# Fitting a nanobody to HPr

A loop phenylalanine is the only aromatic residue in this binding site on HPr, a bacterial phosphocarrier protein. Around it lie small helix residues, several lysines and a pair of adjacent acidic residues.

Target sequence: MISKQIIVENKTGIHARPAAVFVKTAASFKSNITVSKDGRTGNAKSMINILSLGLTKGSSITISAEGEDEKAAVDALIKLVESKFGEE

Starting nanobody sequence: EVQLVESGGGLVQPGGSLTLSCAASGFTFDIIREAWYRQAPGKKRELVAGIFFLGYIAYADSVKGRFTISRDNAKNSVYLQMNSLRAEDTAVYYCAARDADDDGAGSYDYWGQGTLVTVSS

Backbone model:
Amino acid sequence: MISKQIIVENKTGIHARPAAVFVKTAASFKSNITVSKDGRTGNAKSMINILSLGLTKGSSITISAEGEDEKAAVDALIKLVESKFGEE
Amino acid sequence: EVQLVESGGGLVQPGGSLTLSCAASGFTFDIIREAWYRQAPGKKRELVAGIFFLGYIAYADSVKGRFTISRDNAKNSVYLQMNSLRAEDTAVYYCAARDADDDGAGSYDYWGQGTLVTVSS
Repeated sequence: MISKQIIVENKTGIHARPAAVFVKTAASFKSNITVSKDGRTGNAKSMINILSLGLTKGSSITISAEGEDEKAAVDALIKLVESKFGEE
Repeated sequence: EVQLVESGGGLVQPGGSLTLSCAASGFTFDIIREAWYRQAPGKKRELVAGIFFLGYIAYADSVKGRFTISRDNAKNSVYLQMNSLRAEDTAVYYCAARDADDDGAGSYDYWGQGTLVTVSS
């Protein structure tokens, strides 16, 4: 199991299109992947779960993965968040 | 029917090179991951290299700089170029793919039968 913490810095947060991109990126990995904010945890491969977490700009989140590709999964999702989903 | 067919495995000396190929067919949805995994005797299966959603490419640390994954979309094929092979690269190598269908059934993984790579003095 691997976990990394990151702050959401894109303007819209992880909602709408960023959420769809995040969820589909997570779904491409075999590992079980979760996102946590303020003690609440959601399945990173579930659009409903991600939207329910309220991952707005400034949110401190933890991305965790367990599985055969867990390192690649966390690295990819961290890089995606760092890229601000192509937003400012 | 979904099929993944690996080829290119064999016996090679340390320092040698091999190219593995994986031909994919029968997918009815978009493919969101194409990857190579390997399993040596007595070890867990591990990711070697993958092309993930939006073209993100990842390699296992043990193969970075030596292996290169690529895709030929016209041939629906994925390749693994393996250079500077070492004895520890000996394993069965599996091609795997994941489709994008998530109509409440979830995404599904497809696996090839595997191709043996033996790196031996």

All structures and binding effects here are computed predictions, not laboratory measurements. Numbering runs sequentially along each chain rather than following an antibody scheme. Every mutation is made in the nanobody, on the best design so far, called the template.

## F52Y

Q: Is F52Y predicted to enhance binding to HPr?

A: Yes, greatly, and this mutant becomes the template. In CDR2, Phe52 rests against target Ser28 and Phe29. Tyrosine keeps both contacts and adds a hydrogen bond to target Asp69, while binder Tyr37 shifts its own hydrogen bond from Asp69 to Glu68. The backbone of binder Phe53 also bonds to Ser28. A ring with a polar tip seems to suit this border between nonpolar and acidic surface.

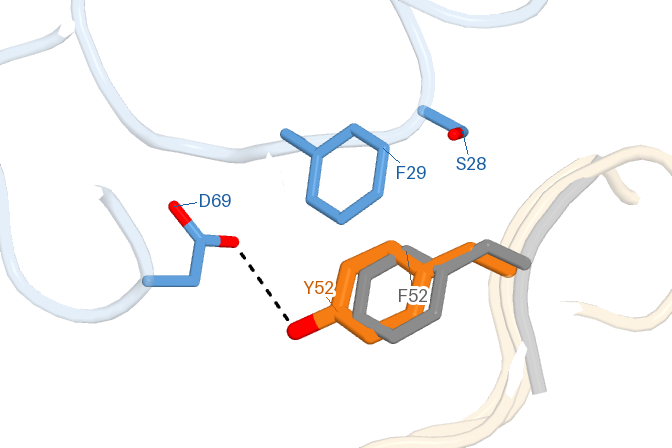
F52Y, with the old side chain in gray, the new one in orange, and target Ser28, Phe29 and Asp69 in blue. Each close-up shows one of several predicted models, with close polar atoms joined by dashes; the discussion ignores those that don't recur across predictions.

## S107I

Q: How does the S107I mutant stack up against the template on predicted binding?

A: Ahead of it, so the mutation is kept. Ser107 in CDR3 has no stable partner, and isoleucine only grazes target Ala27. Elsewhere, binder Arg33 gains a salt bridge to target Asp69, while binder Arg98 approaches the similarly charged target Lys30. These mixed changes do not clearly explain the gain.

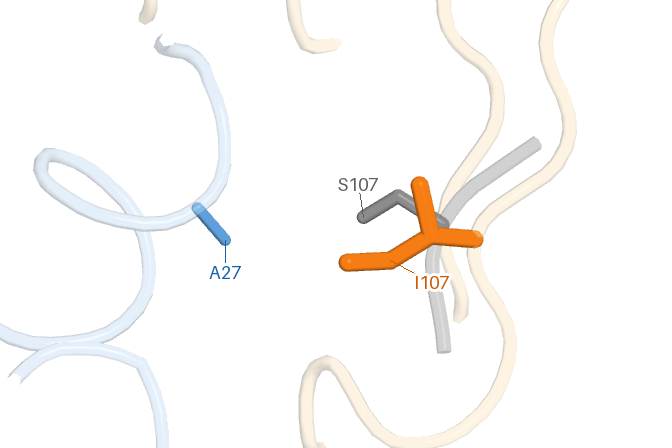
S107I beside target Ala27.

## Y52F

Q: Up, down or flat: how does Y52F affect modelled binding?

A: Sharply down, so Tyr52 stays. This reversal removes only the hydroxyl from a ring that touches target Ser28 and Phe29 and bonds to Asp69. The mutant cannot be placed reliably on HPr, so its contacts are unknown, but the result suggests that the ring alone is a poor substitute.

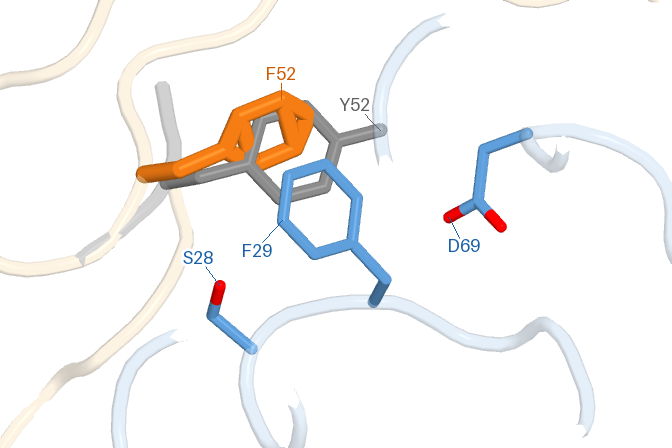
Y52F with target Ser28, Phe29 and Asp69.

## I32V

Q: Can you tell whether I32V affects predicted binding?

A: It doesn't appear to, and the template stands. Ile32 in CDR1 lies against target Lys24, Ala27 and Ser28. Valine, one carbon smaller, gives up Ala27, and binder Arg33 loses its hydrogen bond to the Ser28 backbone. A shorter branched, nonpolar side chain apparently covers this helix well enough.

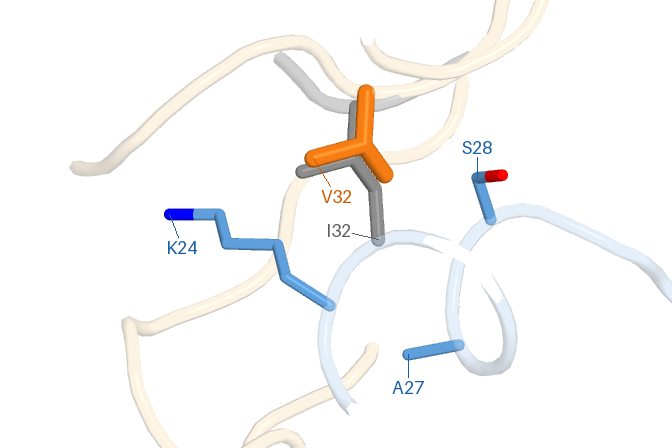
I32V with target Lys24, Ala27 and Ser28.

## A100I

Q: Is A100I expected to enhance binding?

A: No, predicted binding is essentially unaltered, and the mutation is dropped. Ala100 in CDR3 makes no lasting contact, and isoleucine merely brushes target Lys24 and Ala27. Binder Asp102 loses its salt bridge to Lys24, and binder Arg33 its bond to the target Ser28 backbone. The extra bulk seems to find little surface to bury.

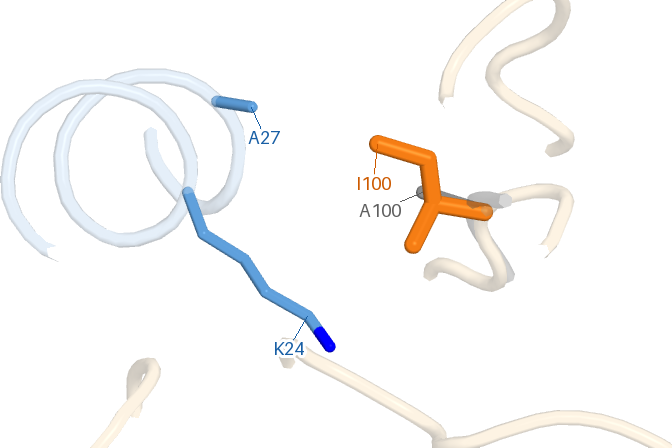
A100I near target Lys24 and Ala27.

## Y56E

Q: How does the Y56E mutant compare with the template on computed binding?

A: It falls behind, so Tyr56 remains. This CDR2 ring sits against target Phe29, Ala72 and Ala76, whereas glutamate reaches only Ala76. A new contact between binder Leu54 and target Leu80 does not make up the difference. A charged group is probably a poor cover for this nonpolar patch.

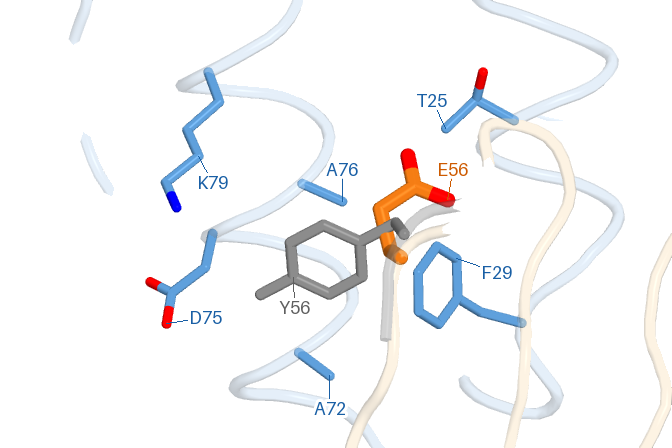
Y56E among target residues including Phe29, Ala72 and Ala76.

## R33S and F53W

Q: Up, down or flat: how do R33S and F53W together affect predicted binding?

A: Up, and both enter the template. In CDR1, serine keeps arginine's contact with target Ser28 and the hydrogen bond to its backbone, but gives up target Lys30 and the salt bridges to Glu68 and Asp69. In CDR2, tryptophan repeats phenylalanine's contacts with target Lys24 and Thr25 and its backbone bond to Ser28.

The framework also adjusts: binder Tyr37 meets Lys30, binder Arg45 pairs with Glu68, and binder Leu47 touches Asp69. Meanwhile, binder Tyr37 and Tyr52 lose their hydrogen bonds to the acidic pair, and binder Ile32 leaves Lys24. A smaller residue at 33 may let the framework settle against HPr, but this mutant cannot separate the two mutations.

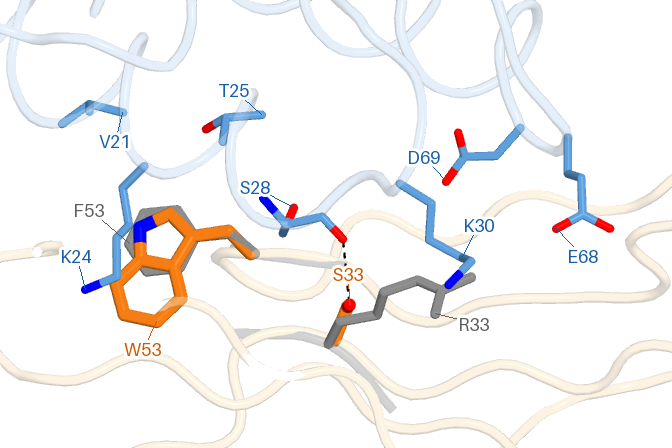
R33S and F53W with target residues including Lys24, Thr25, Ser28, Lys30, Glu68 and Asp69.

## D109Q

Q: Does D109Q affect how the nanobody is predicted to bind?

A: Apparently not, so Asp109 stays. This CDR3 residue forms a salt bridge with target Lys30, and neutral glutamine still lies against that lysine. Around Lys30, binder Arg45 moves in as binder Tyr37 and the charge of Arg98 move away. The salt bridge seems dispensable, perhaps because water competes for both charges.

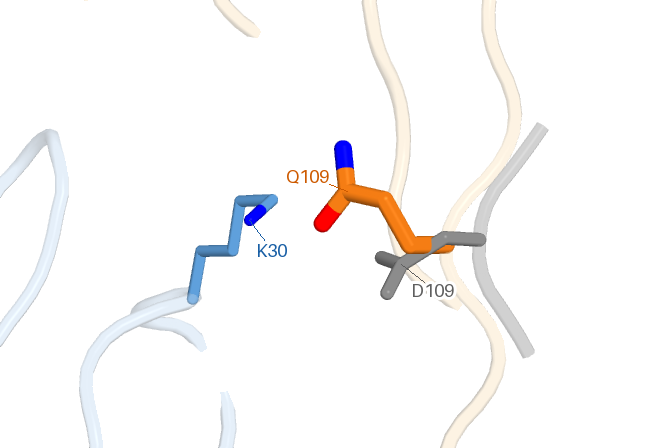
D109Q beside target Lys30.

## W53F and D109E

Q: Do W53F and D109E together enhance modelled binding?

A: No, it is about the same, and neither is adopted. Phe53 preserves tryptophan's contacts with target Lys24 and Thr25, along with the backbone bond to Ser28. Glu109 maintains aspartate's salt bridge to target Lys30 and also rests against it. Each replacement appears to do its predecessor's job.

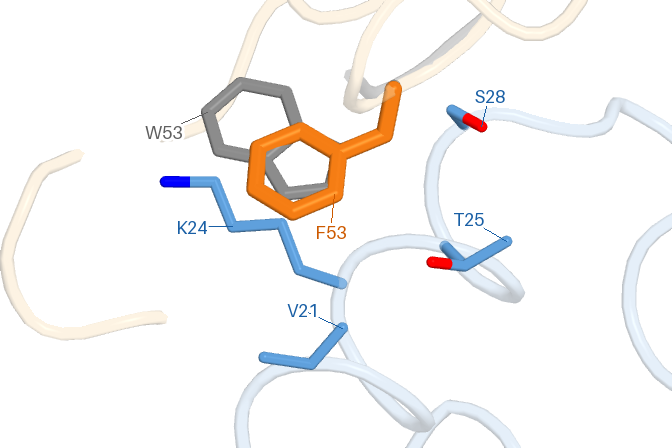
W53F with target Val21, Lys24, Thr25 and Ser28.

## D109E

Q: How does D109E alone stack up against the template on predicted binding?

A: Roughly level, so the template is unchanged. The longer acid again pairs with target Lys30, while binder Arg98 trades its hydrogen bond to the target Phe29 backbone for simple contact. Since the result is similar with either ring at 53, the preceding mutant probably hides no large opposing effects.

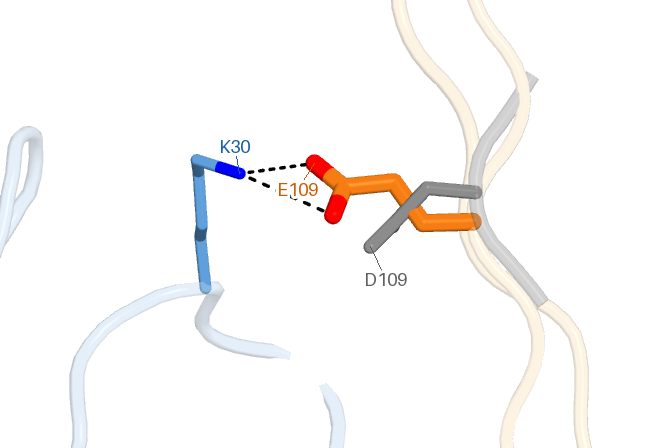
D109E beside target Lys30.

## Y52L

Q: Up, down or flat: where does Y52L send computed binding?

A: Far down, and tyrosine is retained. Leucine replaces the flat ring lying on target Ser28 and Phe29, and no dependable binding arrangement emerges. Tyr52 has no hydrogen bond to target Asp69 in this template, so its value probably involves shape and reach as well as that bond.

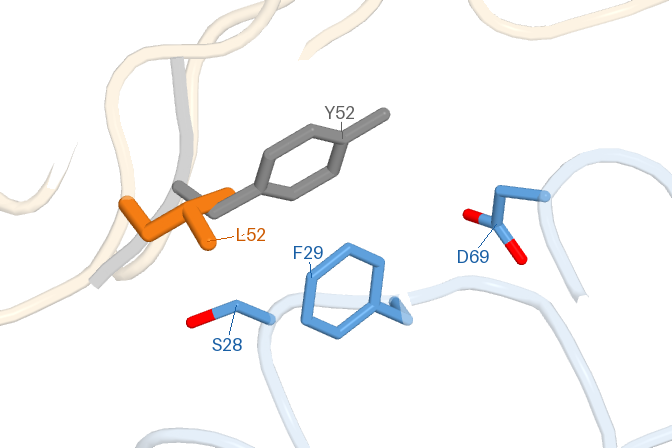
Y52L with target Ser28, Phe29 and Asp69.

## W53H

Q: Can you tell whether W53H changes predicted binding?

A: It doesn't seem to, and Trp53 stays. Histidine is smaller and more polar, yet it still touches target Lys24 and Thr25 and keeps the backbone bond to Ser28. That bond needs no particular side chain, which may help explain why three different rings serve here.

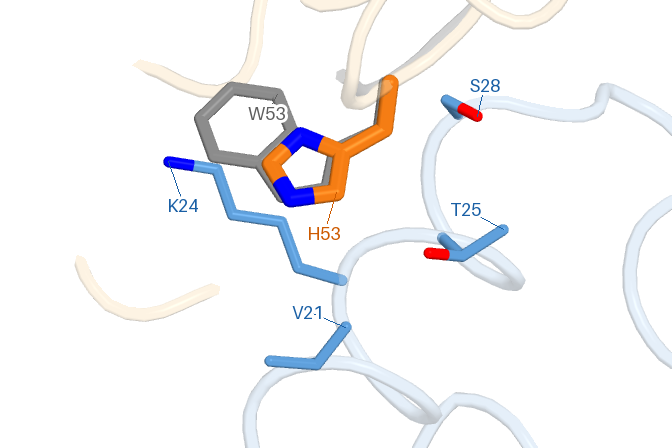
W53H with target Val21, Lys24, Thr25 and Ser28.

## Y56R

Q: Is Y56R predicted to enhance binding?

A: No, it greatly reduces predicted binding and is discarded. Arginine abandons tyrosine's contacts with target Phe29 and Ala76 and touches Leu80 instead. With both a negative and a positive replacement faring worse, the likely common cause is loss of the ring over this nonpolar patch.

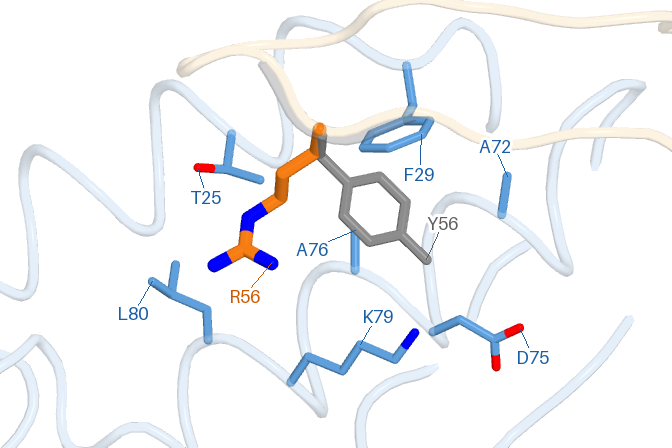
Y56R among target residues including Phe29, Ala76, Lys79 and Leu80.

## I32V and W53F

Q: How does the mutant carrying I32V and W53F compare with the template on modelled binding?

A: About level, so neither mutation is carried forward. Val32 keeps target Ser28 and exchanges Ala27 for Lys24, Phe53 reproduces tryptophan's contacts, and binder Asp102 gains a salt bridge to Lys24. Tryptophan again looks unnecessary, hinting that R33S drives the earlier paired gain, although it is never tested alone.

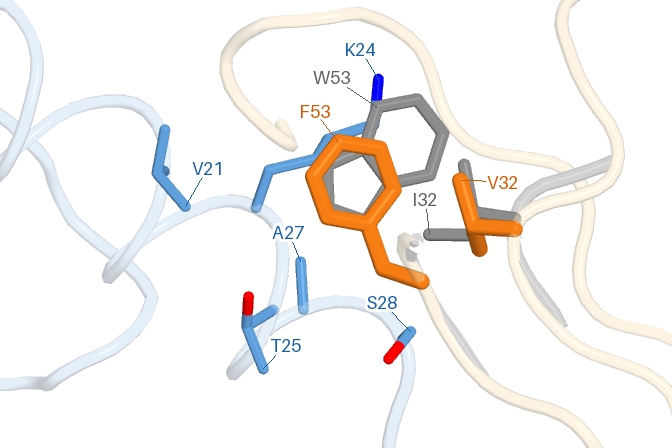
I32V and W53F with target Val21, Lys24, Thr25, Ala27 and Ser28.

## I32S

Q: Up, down or flat: what does I32S do to predicted binding?

A: Down, so Ile32 remains. Serine holds on to target Ser28 but loses Ala27, and a salt bridge from binder Asp102 to target Lys24 does not rescue it. Valine also loses Ala27 without penalty, so the likelier problem is too little nonpolar bulk against the helix.

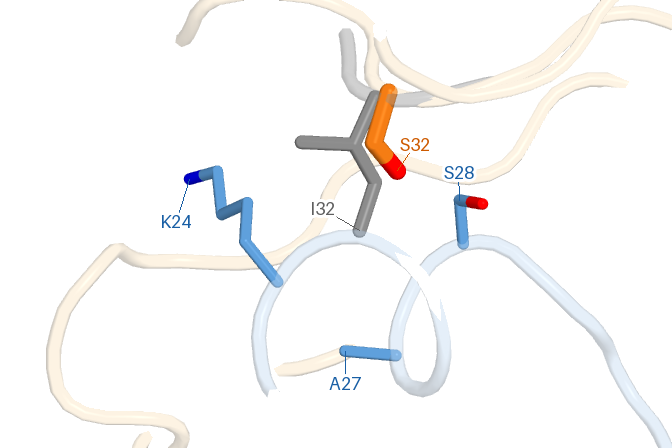
I32S with target Lys24, Ala27 and Ser28.

## Y52H and Y56T

Q: Do Y52H and Y56T together affect how the nanobody is expected to bind?

A: They seem to: predicted binding weakens severely, and the template stands. Both tyrosines touch target Phe29, with Tyr52 also meeting Ser28 and Tyr56 meeting Ala76. The mutant has no trustworthy placement from which to read new contacts. Shrinking both side chains may uncover Phe29, but the blame cannot be divided between them.

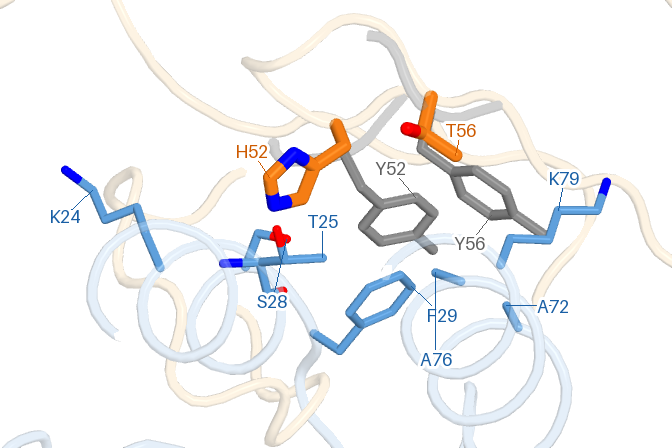
Y52H and Y56T laid onto the template's pose, with target residues including Ser28, Phe29 and Ala76.

## The resulting nanobody

The best design overall carries R33S, F52Y, F53W and S107I. It is predicted to bind far better than the starting nanobody, through a confidently modelled interface.

Final sequence: EVQLVESGGGLVQPGGSLTLSCAASGFTFDIISEAWYRQAPGKKRELVAGIYWLGYIAYADSVKGRFTISRDNAKNSVYLQMNSLRAEDTAVYYCAARDADDDGAGIYDYWGQGTLVTVSS

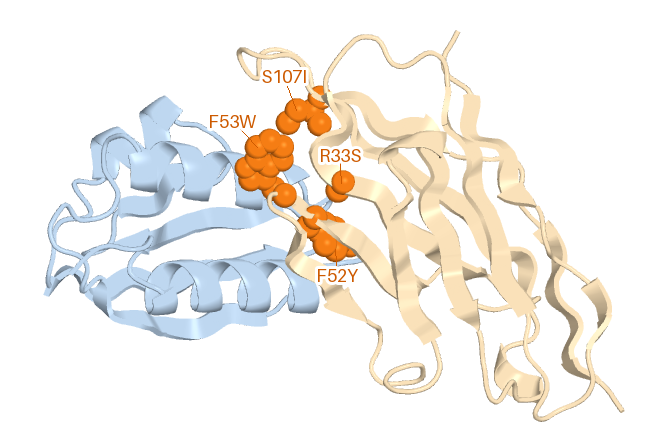
The whole final complex, with HPr in pale blue, the nanobody in pale orange, and side chains that differ from the start as orange spheres.

## What HPr wants from a binder

Above all, the predictions favor tyrosines at binder positions 52 and 56, both against target Phe29. Along the helix from target Lys24 to Ser28, they favor a branched nonpolar residue at 32 and accept tryptophan, phenylalanine or histidine at 53. Serine at 33 probably helps, retaining the bond to the Ser28 backbone with little bulk. Isoleucine is preferred to serine at 107, for unclear reasons.

Binder Arg98 bonds to the target backbone at Ala27 and Phe29, and framework Tyr37, Arg45, Leu47 and Trp111 meet the charged patch of target Lys30, Glu68 and Asp69, though no mutant tests these binder residues. Salt bridges alone are a poor guide: position 109 does about equally well with aspartate, glutamate or glutamine.

The changes to avoid, according to the predictions, are phenylalanine or leucine at 52, a charged residue at 56, smaller replacements for both tyrosines together, and serine at 32.